The target is a Roadblock/LAMTOR2 domain-containing protein from Candidatus Lokiarchaeota archaeon, and the binder is an antibody Fv made of one heavy and one light variable domain.

Target sequence: MSVEEIIDGLLEEDQNVGGVAVIANDGTLVYQTENWDLTSEVQNVLDSVNAGSSTVLLGVKYMIVERTPERIIGTNIQGKGHLIFAPFDGGVLATYILPQVGPREALFNVQSYAQKLKGQF

Starting design, heavy and light chains: VH: QVQLQQSGAELMKPGASVKISCKSTGYSLTSGFIEWIKQRPGHGLEWIGEIYAPKGTTNYNEKFKGKATFTADTSSNTAYMQLSSLTFEDSAVYYCAREEEDDDGFYTDYWGQGTSVTVSS VL: DIVMTQSPSSLSASLGGRVTITCKASQDVNGLIGWYQHRPGKGPRLLIHYASRLAPGIPSRFSGGGSGRDYSFNISNLEPEDIATYYCLQEGFTYTFGGGTKLEIK

Predicted starting complex, target first:
Amino acid sequence: MSVEEIIDGLLEEDQNVGGVAVIANDGTLVYQTENWDLTSEVQNVLDSVNAGSSTVLLGVKYMIVERTPERIIGTNIQGKGHLIFAPFDGGVLATYILPQVGPREALFNVQSYAQKLKGQF
Amino acid sequence: QVQLQQSGAELMKPGASVKISCKSTGYSLTSGFIEWIKQRPGHGLEWIGEIYAPKGTTNYNEKFKGKATFTADTSSNTAYMQLSSLTFEDSAVYYCAREEEDDDGFYTDYWGQGTSVTVSS
Amino acid sequence: DIVMTQSPSSLSASLGGRVTITCKASQDVNGLIGWYQHRPGKGPRLLIHYASRLAPGIPSRFSGGGSGRDYSFNISNLEPEDIATYYCLQEGFTYTFGGGTKLEIK
């Protein structure tokens, strides 16, 4: 399956995922949904995987509430949504999570689809 | 050195509008947020809102929606706040401040000198 | 919105002494709180960020701590220049200030 087909699958399976980007380990933006343009934000995402109590993407502030090798979870405590970043062998699957659910609601699906991206580029 | 230079004091009549400027030197507005804070005589500090200049994204304290409007001009490195429909309760000192983000979260380390607005008939 | 409940509203203490100011947040803020000094006639000054980290150039007699919803701020070895109003602030989001603590040196 292509990267695009995998991400379309995630968006169909989990309606709480509002935007997606796939970032290679070297910082290349491999794919993103049009509604969530991270072209100028790639380094902020990669930096947030490794460290920090917070991050800013597209002018929205997120408090990092969990960081493990398998996932980084952020939330905007003013109700502007959440982030789930799922590292995989080859890159990071970055996702925006709609504010109507908790920050971990889509975690299983995001991690599962991150594993499907392995070896696709 | 980071400095935020605010425009001078304003004497205004009820019902008028005023625009306060906040010019940054030593800091590019493309790096983060400018915060706006109000202090009435004898009162504590009150957050009005913020602007993320690269995207023009704003976040307003609900109390000030419709009262304050933020803009920024990245080419002149200047942020602006307009206060509309002035009343006596708008008489205050107004501060702009830089907010930065790093591994230790968010912090507001540089403040403008303040702009006094006096509303009198 | 996040409410920051700061206490006490005023303090009186002796030179060389120690004071403690507290803030309680209405929800968990994961250490995203700052402490600010506001002297008459000057702009606010950042003392502590991320609950416990000293801002550059701030003496170590200022300290902070806490977690979750409960935070504290301490000044030891009080000096005359410490006469000010002190504020806690939820940083990065709503910028909700505590009500302030006016410190006087007797």

Residues are numbered sequentially along each chain as shown, not by an antibody numbering scheme. The effects described here, structures and rankings alike, are computed by a structure prediction model rather than measured, and real binding may differ.

In the model, the starting design sits on a strand of the target running through Ser54, Thr55 and Val56, on the neighbouring strand at Val60 to Met63, and on the loops beside them. Target Lys61 lies at the centre, where three heavy-chain acids, Glu35, Glu50 and Glu99, form salt bridges with it. Around this charged core, heavy Phe33, Tyr52 and Phe106 pack against Val56 and its surroundings. Heavy Asn59 hydrogen-bonds to target Gln78, while heavy Glu101, Asp103 and Gly105 reach Ser53 and Ser54. The light chain contributes mainly through Phe93, which covers a patch from Lys61 to Gln78. Each candidate below changes the current lead, which at first is this design.

**Candidate 1: heavy position 33**

The first candidate places tyrosine in place of heavy Phe33, in CDR-H1. It ranks lower than the starting design, which stays the current lead. In the lead, Phe33 packs against target Val56, Gly59 and Lys61. The candidate's own interface is not modelled with enough confidence to read new contacts. One possible reason is that tyrosine adds a polar hydroxyl to a ring that already fits a largely nonpolar spot.

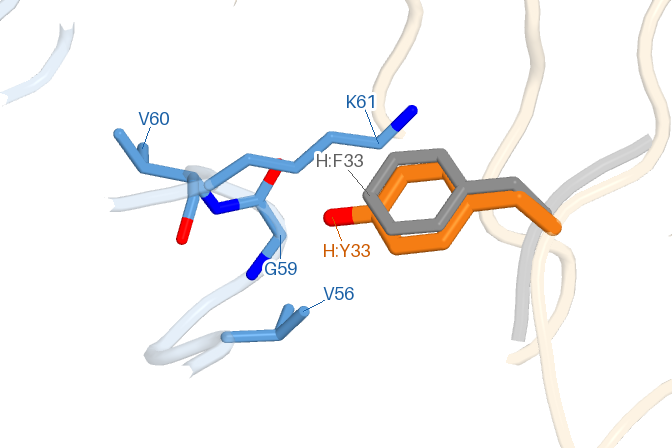
Close-up of tyrosine in place of heavy Phe33, laid onto the earlier design's pose, with the old side chain in gray, the new one in orange and target residues Val56, Gly59, Val60 and Lys61 in blue. Throughout, dashed lines are the polar contacts of just the one model drawn; the discussion ignores those that don't recur across predictions.

**Candidate 2: heavy position 59**

Here serine stands in place of heavy Asn59, in CDR-H2. The candidate is predicted to bind more weakly, and the starting design remains the current lead. Asn59 hydrogen-bonds to target Gln78 at the edge of the interface. No reliable position emerges for the serine, so its contacts cannot be compared. Serine is still polar but smaller, and it may simply reach less far towards the target.

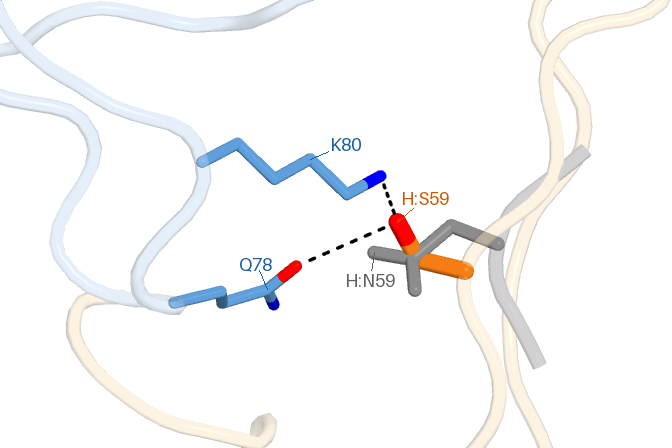
Close-up of serine in place of heavy Asn59, with target residues Gln78 and Lys80.

**Candidate 3: heavy positions 54, 59 and 104**

Three substitutions arrive together: lysine in place of heavy Pro54, threonine in place of heavy Asn59, and lysine in place of heavy Asp104. The candidate ranks better and becomes the current lead, carrying all three forward. Pro54 has no steady contact beforehand; Lys54 comes only marginally near target Ser40 and Glu41. Thr59 exchanges the hydrogen bond to Gln78 for one to target Lys80. At position 104, in CDR-H3, the aspartate only grazes target Ser53, whereas the lysine hydrogen-bonds to it through its backbone.

Nearby, heavy Lys55 now packs on target Leu58, and heavy Thr57 hydrogen-bonds to that residue's backbone and packs on Gly59. There are losses too: heavy Glu35 no longer forms its salt bridge with Lys61, and the contacts of Asp103 with Gly52 and of Gly105 with Ser53 disappear. The two new lysines may suit the acidic Glu41 nearby better than a neutral or acidic residue would, but the predictions do not separate the three substitutions.

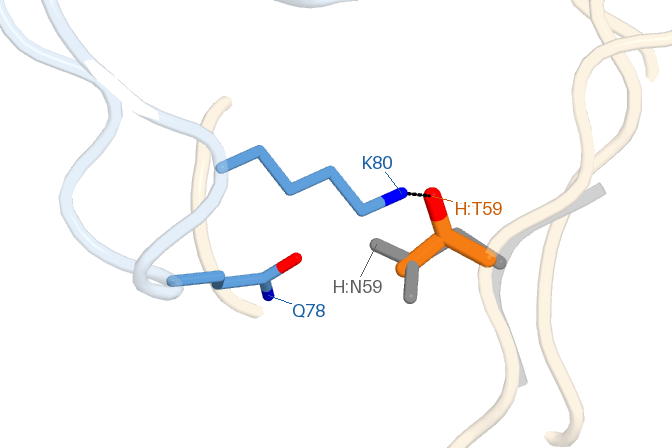
Close-up of threonine in place of heavy Asn59, with target residues Gln78 and Lys80.

**Candidate 4: heavy position 55**

This candidate puts tyrosine in place of heavy Lys55, in CDR-H2. It is predicted to bind far more tightly and becomes the current lead. Lys55 packs only on target Leu58. Tyr55 keeps that contact, and also packs on target Glu41 and hydrogen-bonds to it. The likely advantage is that tyrosine joins an aromatic ring, suited to leucine, with a polar group, suited to glutamate. Around it, heavy Thr59 packs on Gln78 but gives up its hydrogen bond to Lys80, and heavy Tyr52 no longer packs on Leu58.

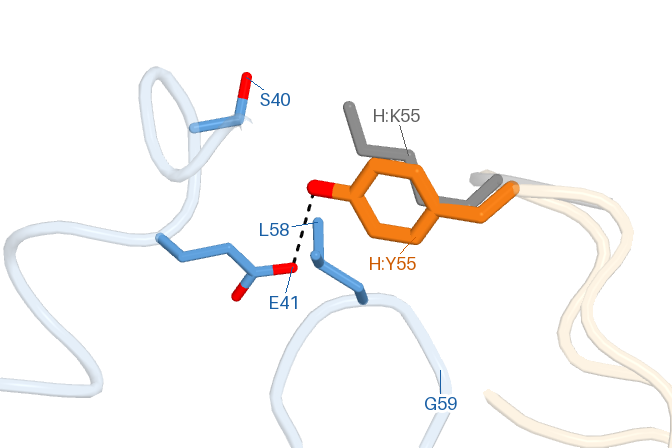
Close-up of tyrosine in place of heavy Lys55, with target residues Ser40, Glu41, Leu58 and Gly59.

**Candidate 5: heavy positions 35 and 101**

Two substitutions are made at once: alanine in place of heavy Glu35 and histidine in place of heavy Glu101. The candidate ranks higher, and both changes pass into the current lead. By this stage Glu35 has only a marginal contact with target Lys61, and Ala35 has none, so little is given up there. His101, in CDR-H3, keeps the hydrogen bond to target Ser54 that Glu101 makes, and adds packing on Thr55. Heavy Thr59 also regains its hydrogen bond to Lys80. The histidine's added ring contact may help, though its share cannot be told apart from that of the alanine.

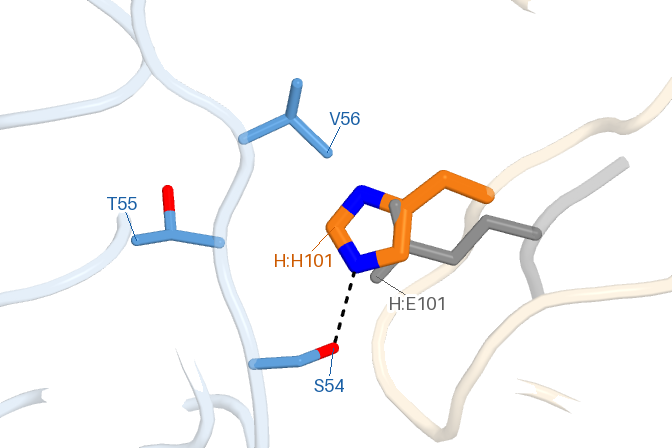
Close-up of histidine in place of heavy Glu101, with target residues Ser54, Thr55 and Val56.

**Candidate 6: heavy positions 33 and 50**

Methionine takes the place of heavy Phe33, and glutamine that of heavy Glu50. The pair ranks far worse, so the current lead is unchanged. In the lead, Phe33 packs on target Val56, Gly59 and Lys61, and Glu50 forms a salt bridge with Lys61. Neither replacement is placed confidently. Glutamine has no charge to offer the lysine and methionine has no aromatic ring; either loss could contribute, and this candidate cannot say which matters more.

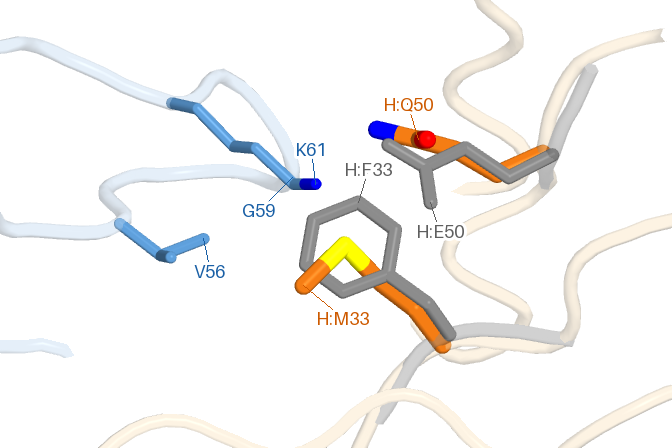
Close-up of methionine in place of heavy Phe33 and glutamine in place of heavy Glu50, with target residues Val56, Gly59 and Lys61.

**Candidate 7: heavy position 58**

Glutamate replaces heavy Thr58, in CDR-H2. The candidate ranks about level with the current lead, which is kept. Thr58 meets the target through its backbone, with a hydrogen bond to Lys80, and Glu58 makes the same one. Since the contact does not depend on the side chain, a neutral result is unsurprising; the added negative charge brings no new contact with the lysine.

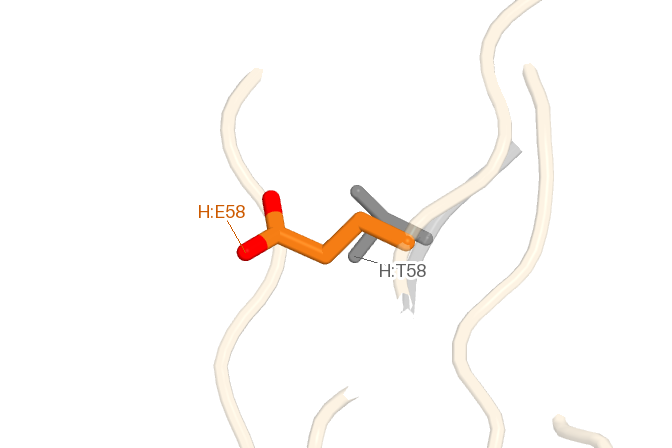
Close-up of glutamate in place of heavy Thr58, where no target residue is close enough to be drawn.

**Candidate 8: heavy position 52 and light position 93**

This candidate combines threonine in place of heavy Tyr52 with serine in place of light Phe93, one substitution in each chain. It is predicted to bind far more weakly, and the current lead stands. Tyr52 packs on target Val56 and Gly59; Thr52 keeps only Gly59. Light Phe93 packs on target Ser54, Met63 and Ile77, whereas Ser93 retains only Ile77, along with the backbone hydrogen bond to Gln78. Heavy Thr59 loses its hydrogen bond to Lys80 as well. Both changes swap a large aromatic side chain for a small polar one, which probably leaves nonpolar target surface less well covered, but their effects are not separated.

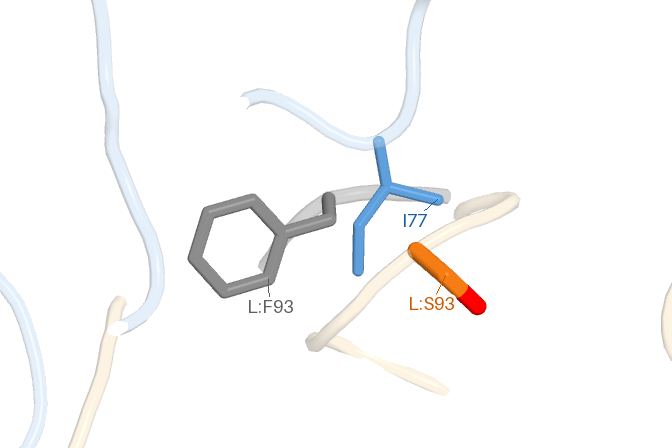
Close-up of serine in place of light Phe93, with the old binder laid onto the new pose and target residue Ile77.

**Candidate 9: heavy position 52**

Leucine now replaces heavy Tyr52 on its own. The candidate ranks far lower, leaving the current lead in place. Tyr52 packs on target Val56 and Gly59, while the leucine has no dependable modelled position. Leucine is nonpolar yet lacks a ring, so the aromatic character of tyrosine may be what this site needs.

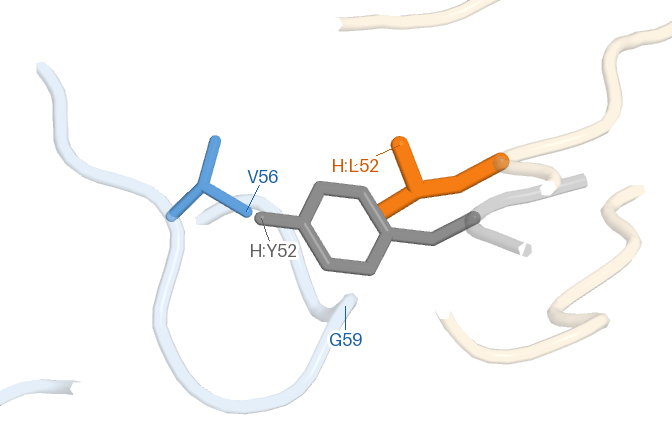
Close-up of leucine in place of heavy Tyr52, with target residues Val56 and Gly59.

**Candidate 10: heavy position 55**

Isoleucine goes in place of heavy Tyr55. This candidate is predicted to bind far more weakly, and the current lead holds. Ile55 still packs on target Leu58 but loses both the packing on Glu41 and the hydrogen bond to it. Heavy Tyr52 picks up contact with Leu58, while Thr59 loses its packing on Gln78 and Lys104 its backbone hydrogen bond to Ser53. A purely nonpolar side chain can satisfy the leucine but has nothing to offer the glutamate, which plausibly explains much of the drop.

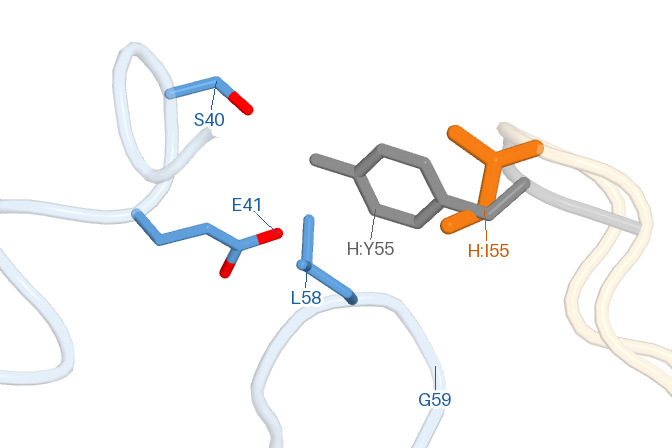
Close-up of isoleucine in place of heavy Tyr55, with target residues Ser40, Glu41, Leu58 and Gly59.

**Candidate 11: heavy positions 55, 101 and 104**

Three substitutions return earlier residues to the heavy chain: lysine in place of Tyr55, glutamate in place of His101, and aspartate in place of Lys104. Together they rank far worse, and the current lead remains. Lys55 packs on target Leu58 but does not engage Glu41. Glu101 makes only loose contact around Ser54, Thr55 and Val56, without the histidine's hydrogen bond, and Asp104 loses the backbone hydrogen bond to Ser53. Loss of the tyrosine ring is a likely contributor, though blame cannot be divided among the three.

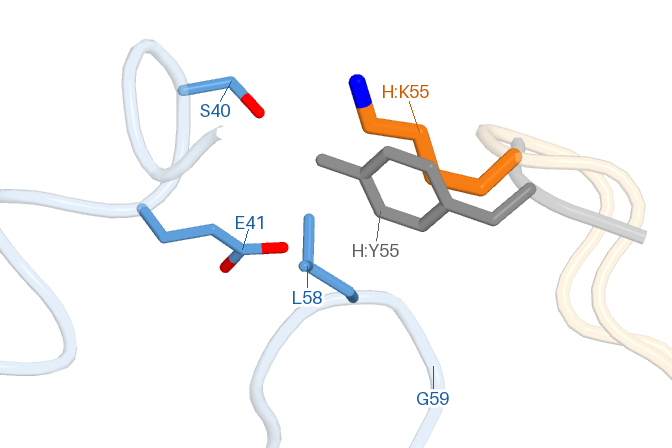
Close-up of lysine in place of heavy Tyr55, with target residues Ser40, Glu41, Leu58 and Gly59.

**Candidate 12: heavy positions 33 and 101**

Arginine replaces heavy Phe33 while leucine replaces heavy His101. The candidate ranks far lower than the current lead, which is retained. The lead's contacts at stake are the packing of Phe33 on target Val56, Gly59 and Lys61, and the hydrogen bond from His101 to Ser54 with its packing on Thr55. Neither new side chain is modelled reliably. Arginine would bring positive charge close to the positive Lys61, a plausible source of repulsion, but the leucine's part is unknown.

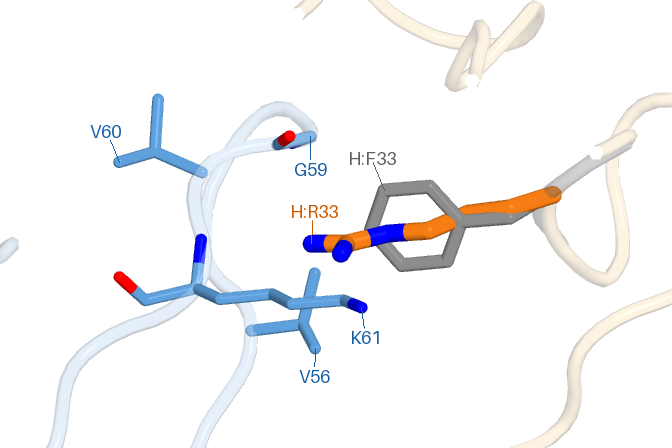
Close-up of arginine in place of heavy Phe33, laid onto the earlier design's pose, with target residues Val56, Gly59, Val60 and Lys61.

**Candidate 13: heavy position 106**

Leucine is placed at heavy position 106, in CDR-H3, instead of phenylalanine. It is predicted to bind far more weakly, and the current lead does not change. Phe106 packs on target Ser54, Val56 and Lys61; Leu106 keeps only Lys61. Light Phe93 also loses its backbone hydrogen bond to Gln78. The smaller, non-aromatic side chain probably covers less of the strand.

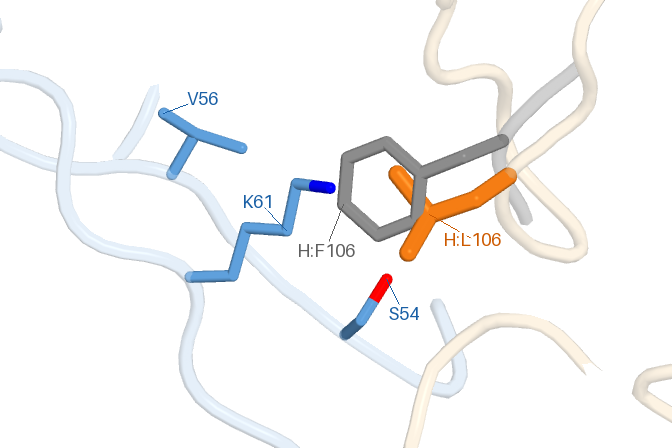
Close-up of leucine in place of heavy Phe106, with target residues Ser54, Val56 and Lys61.

**Candidate 14: heavy position 101**

The last candidate has aspartate in place of heavy His101. It ranks worse, so the current lead stays as it is. His101 hydrogen-bonds to target Ser54 and packs on Thr55, whereas Asp101 keeps no steady contact. Aspartate is smaller and has no ring, which may leave it short of both residues.

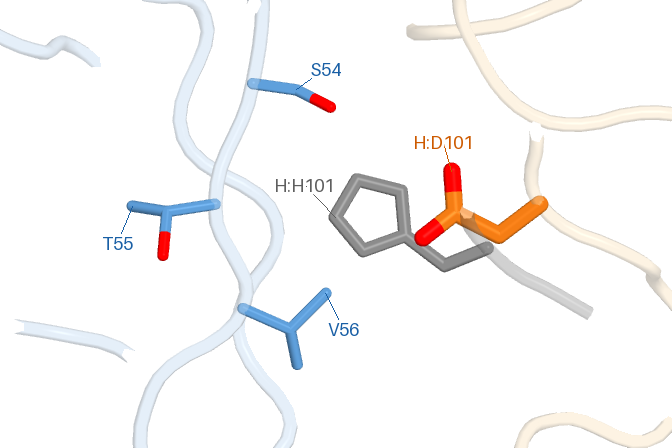
Close-up of aspartate in place of heavy His101, with target residues Ser54, Thr55 and Val56.

**The final design**

The best design overall is the lead established by candidate 5. Relative to the start it carries Ala35, Lys54, Tyr55, Thr59, His101 and Lys104 in the heavy chain, with the light chain unchanged, and it is predicted to bind far more tightly.

Final design, heavy and light chains: VH: QVQLQQSGAELMKPGASVKISCKSTGYSLTSGFIAWIKQRPGHGLEWIGEIYAKYGTTTYNEKFKGKATFTADTSSNTAYMQLSSLTFEDSAVYYCAREEHDDKGFYTDYWGQGTSVTVSS VL: DIVMTQSPSSLSASLGGRVTITCKASQDVNGLIGWYQHRPGKGPRLLIHYASRLAPGIPSRFSGGGSGRDYSFNISNLEPEDIATYYCLQEGFTYTFGGGTKLEIK

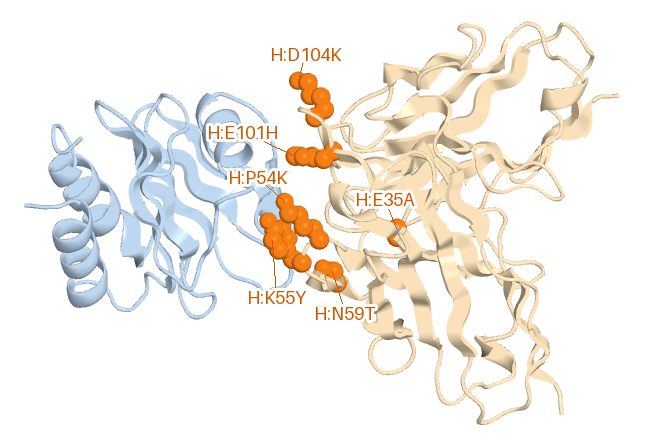
The whole final complex, with the target in pale blue, the binder in pale orange and the side chains that differ from the start as orange spheres.

**What this target wants from a binder**

The predictions favor an aromatic surface around target Val56, Gly59 and Lys61. Heavy Phe33, Tyr52 and Phe106 supply it. Tyrosine at 33 and leucine at 52 or 106 each rank lower on their own, so neither an added hydroxyl at 33 nor a merely nonpolar side chain at the other two is a good exchange. Methionine and arginine at 33 also do badly, though only in company with other changes.

Heavy position 55 calls for a side chain that is both aromatic and polar, able to meet Leu58 and Glu41 together. Tyrosine does this; lysine and isoleucine reach only the leucine. Heavy position 101 favors histidine, which touches Ser54 and Thr55. Aspartate there is predicted to be worse, while glutamate and leucine appear only in weaker combinations.

Target Lys61 favors acidic partners, and heavy Glu50 and Glu99 provide them in the final model. Removing the charge at 50 is tested only alongside a change at 33, and Glu99 is never varied, so this advice rests mostly on the contacts. Glu35 appears dispensable once its salt bridge has gone. At the edge, threonine at heavy 59 can reach Gln78 and Lys80, and serine is best avoided; position 58 tolerates a change because its contact runs through the backbone. The lysines at 54 and 104 belong to a favorable combination but have no proven value alone. In the light chain, a large aromatic at 93 looks sensible against Met63 and Ile77, though its loss is seen only together with that of Tyr52.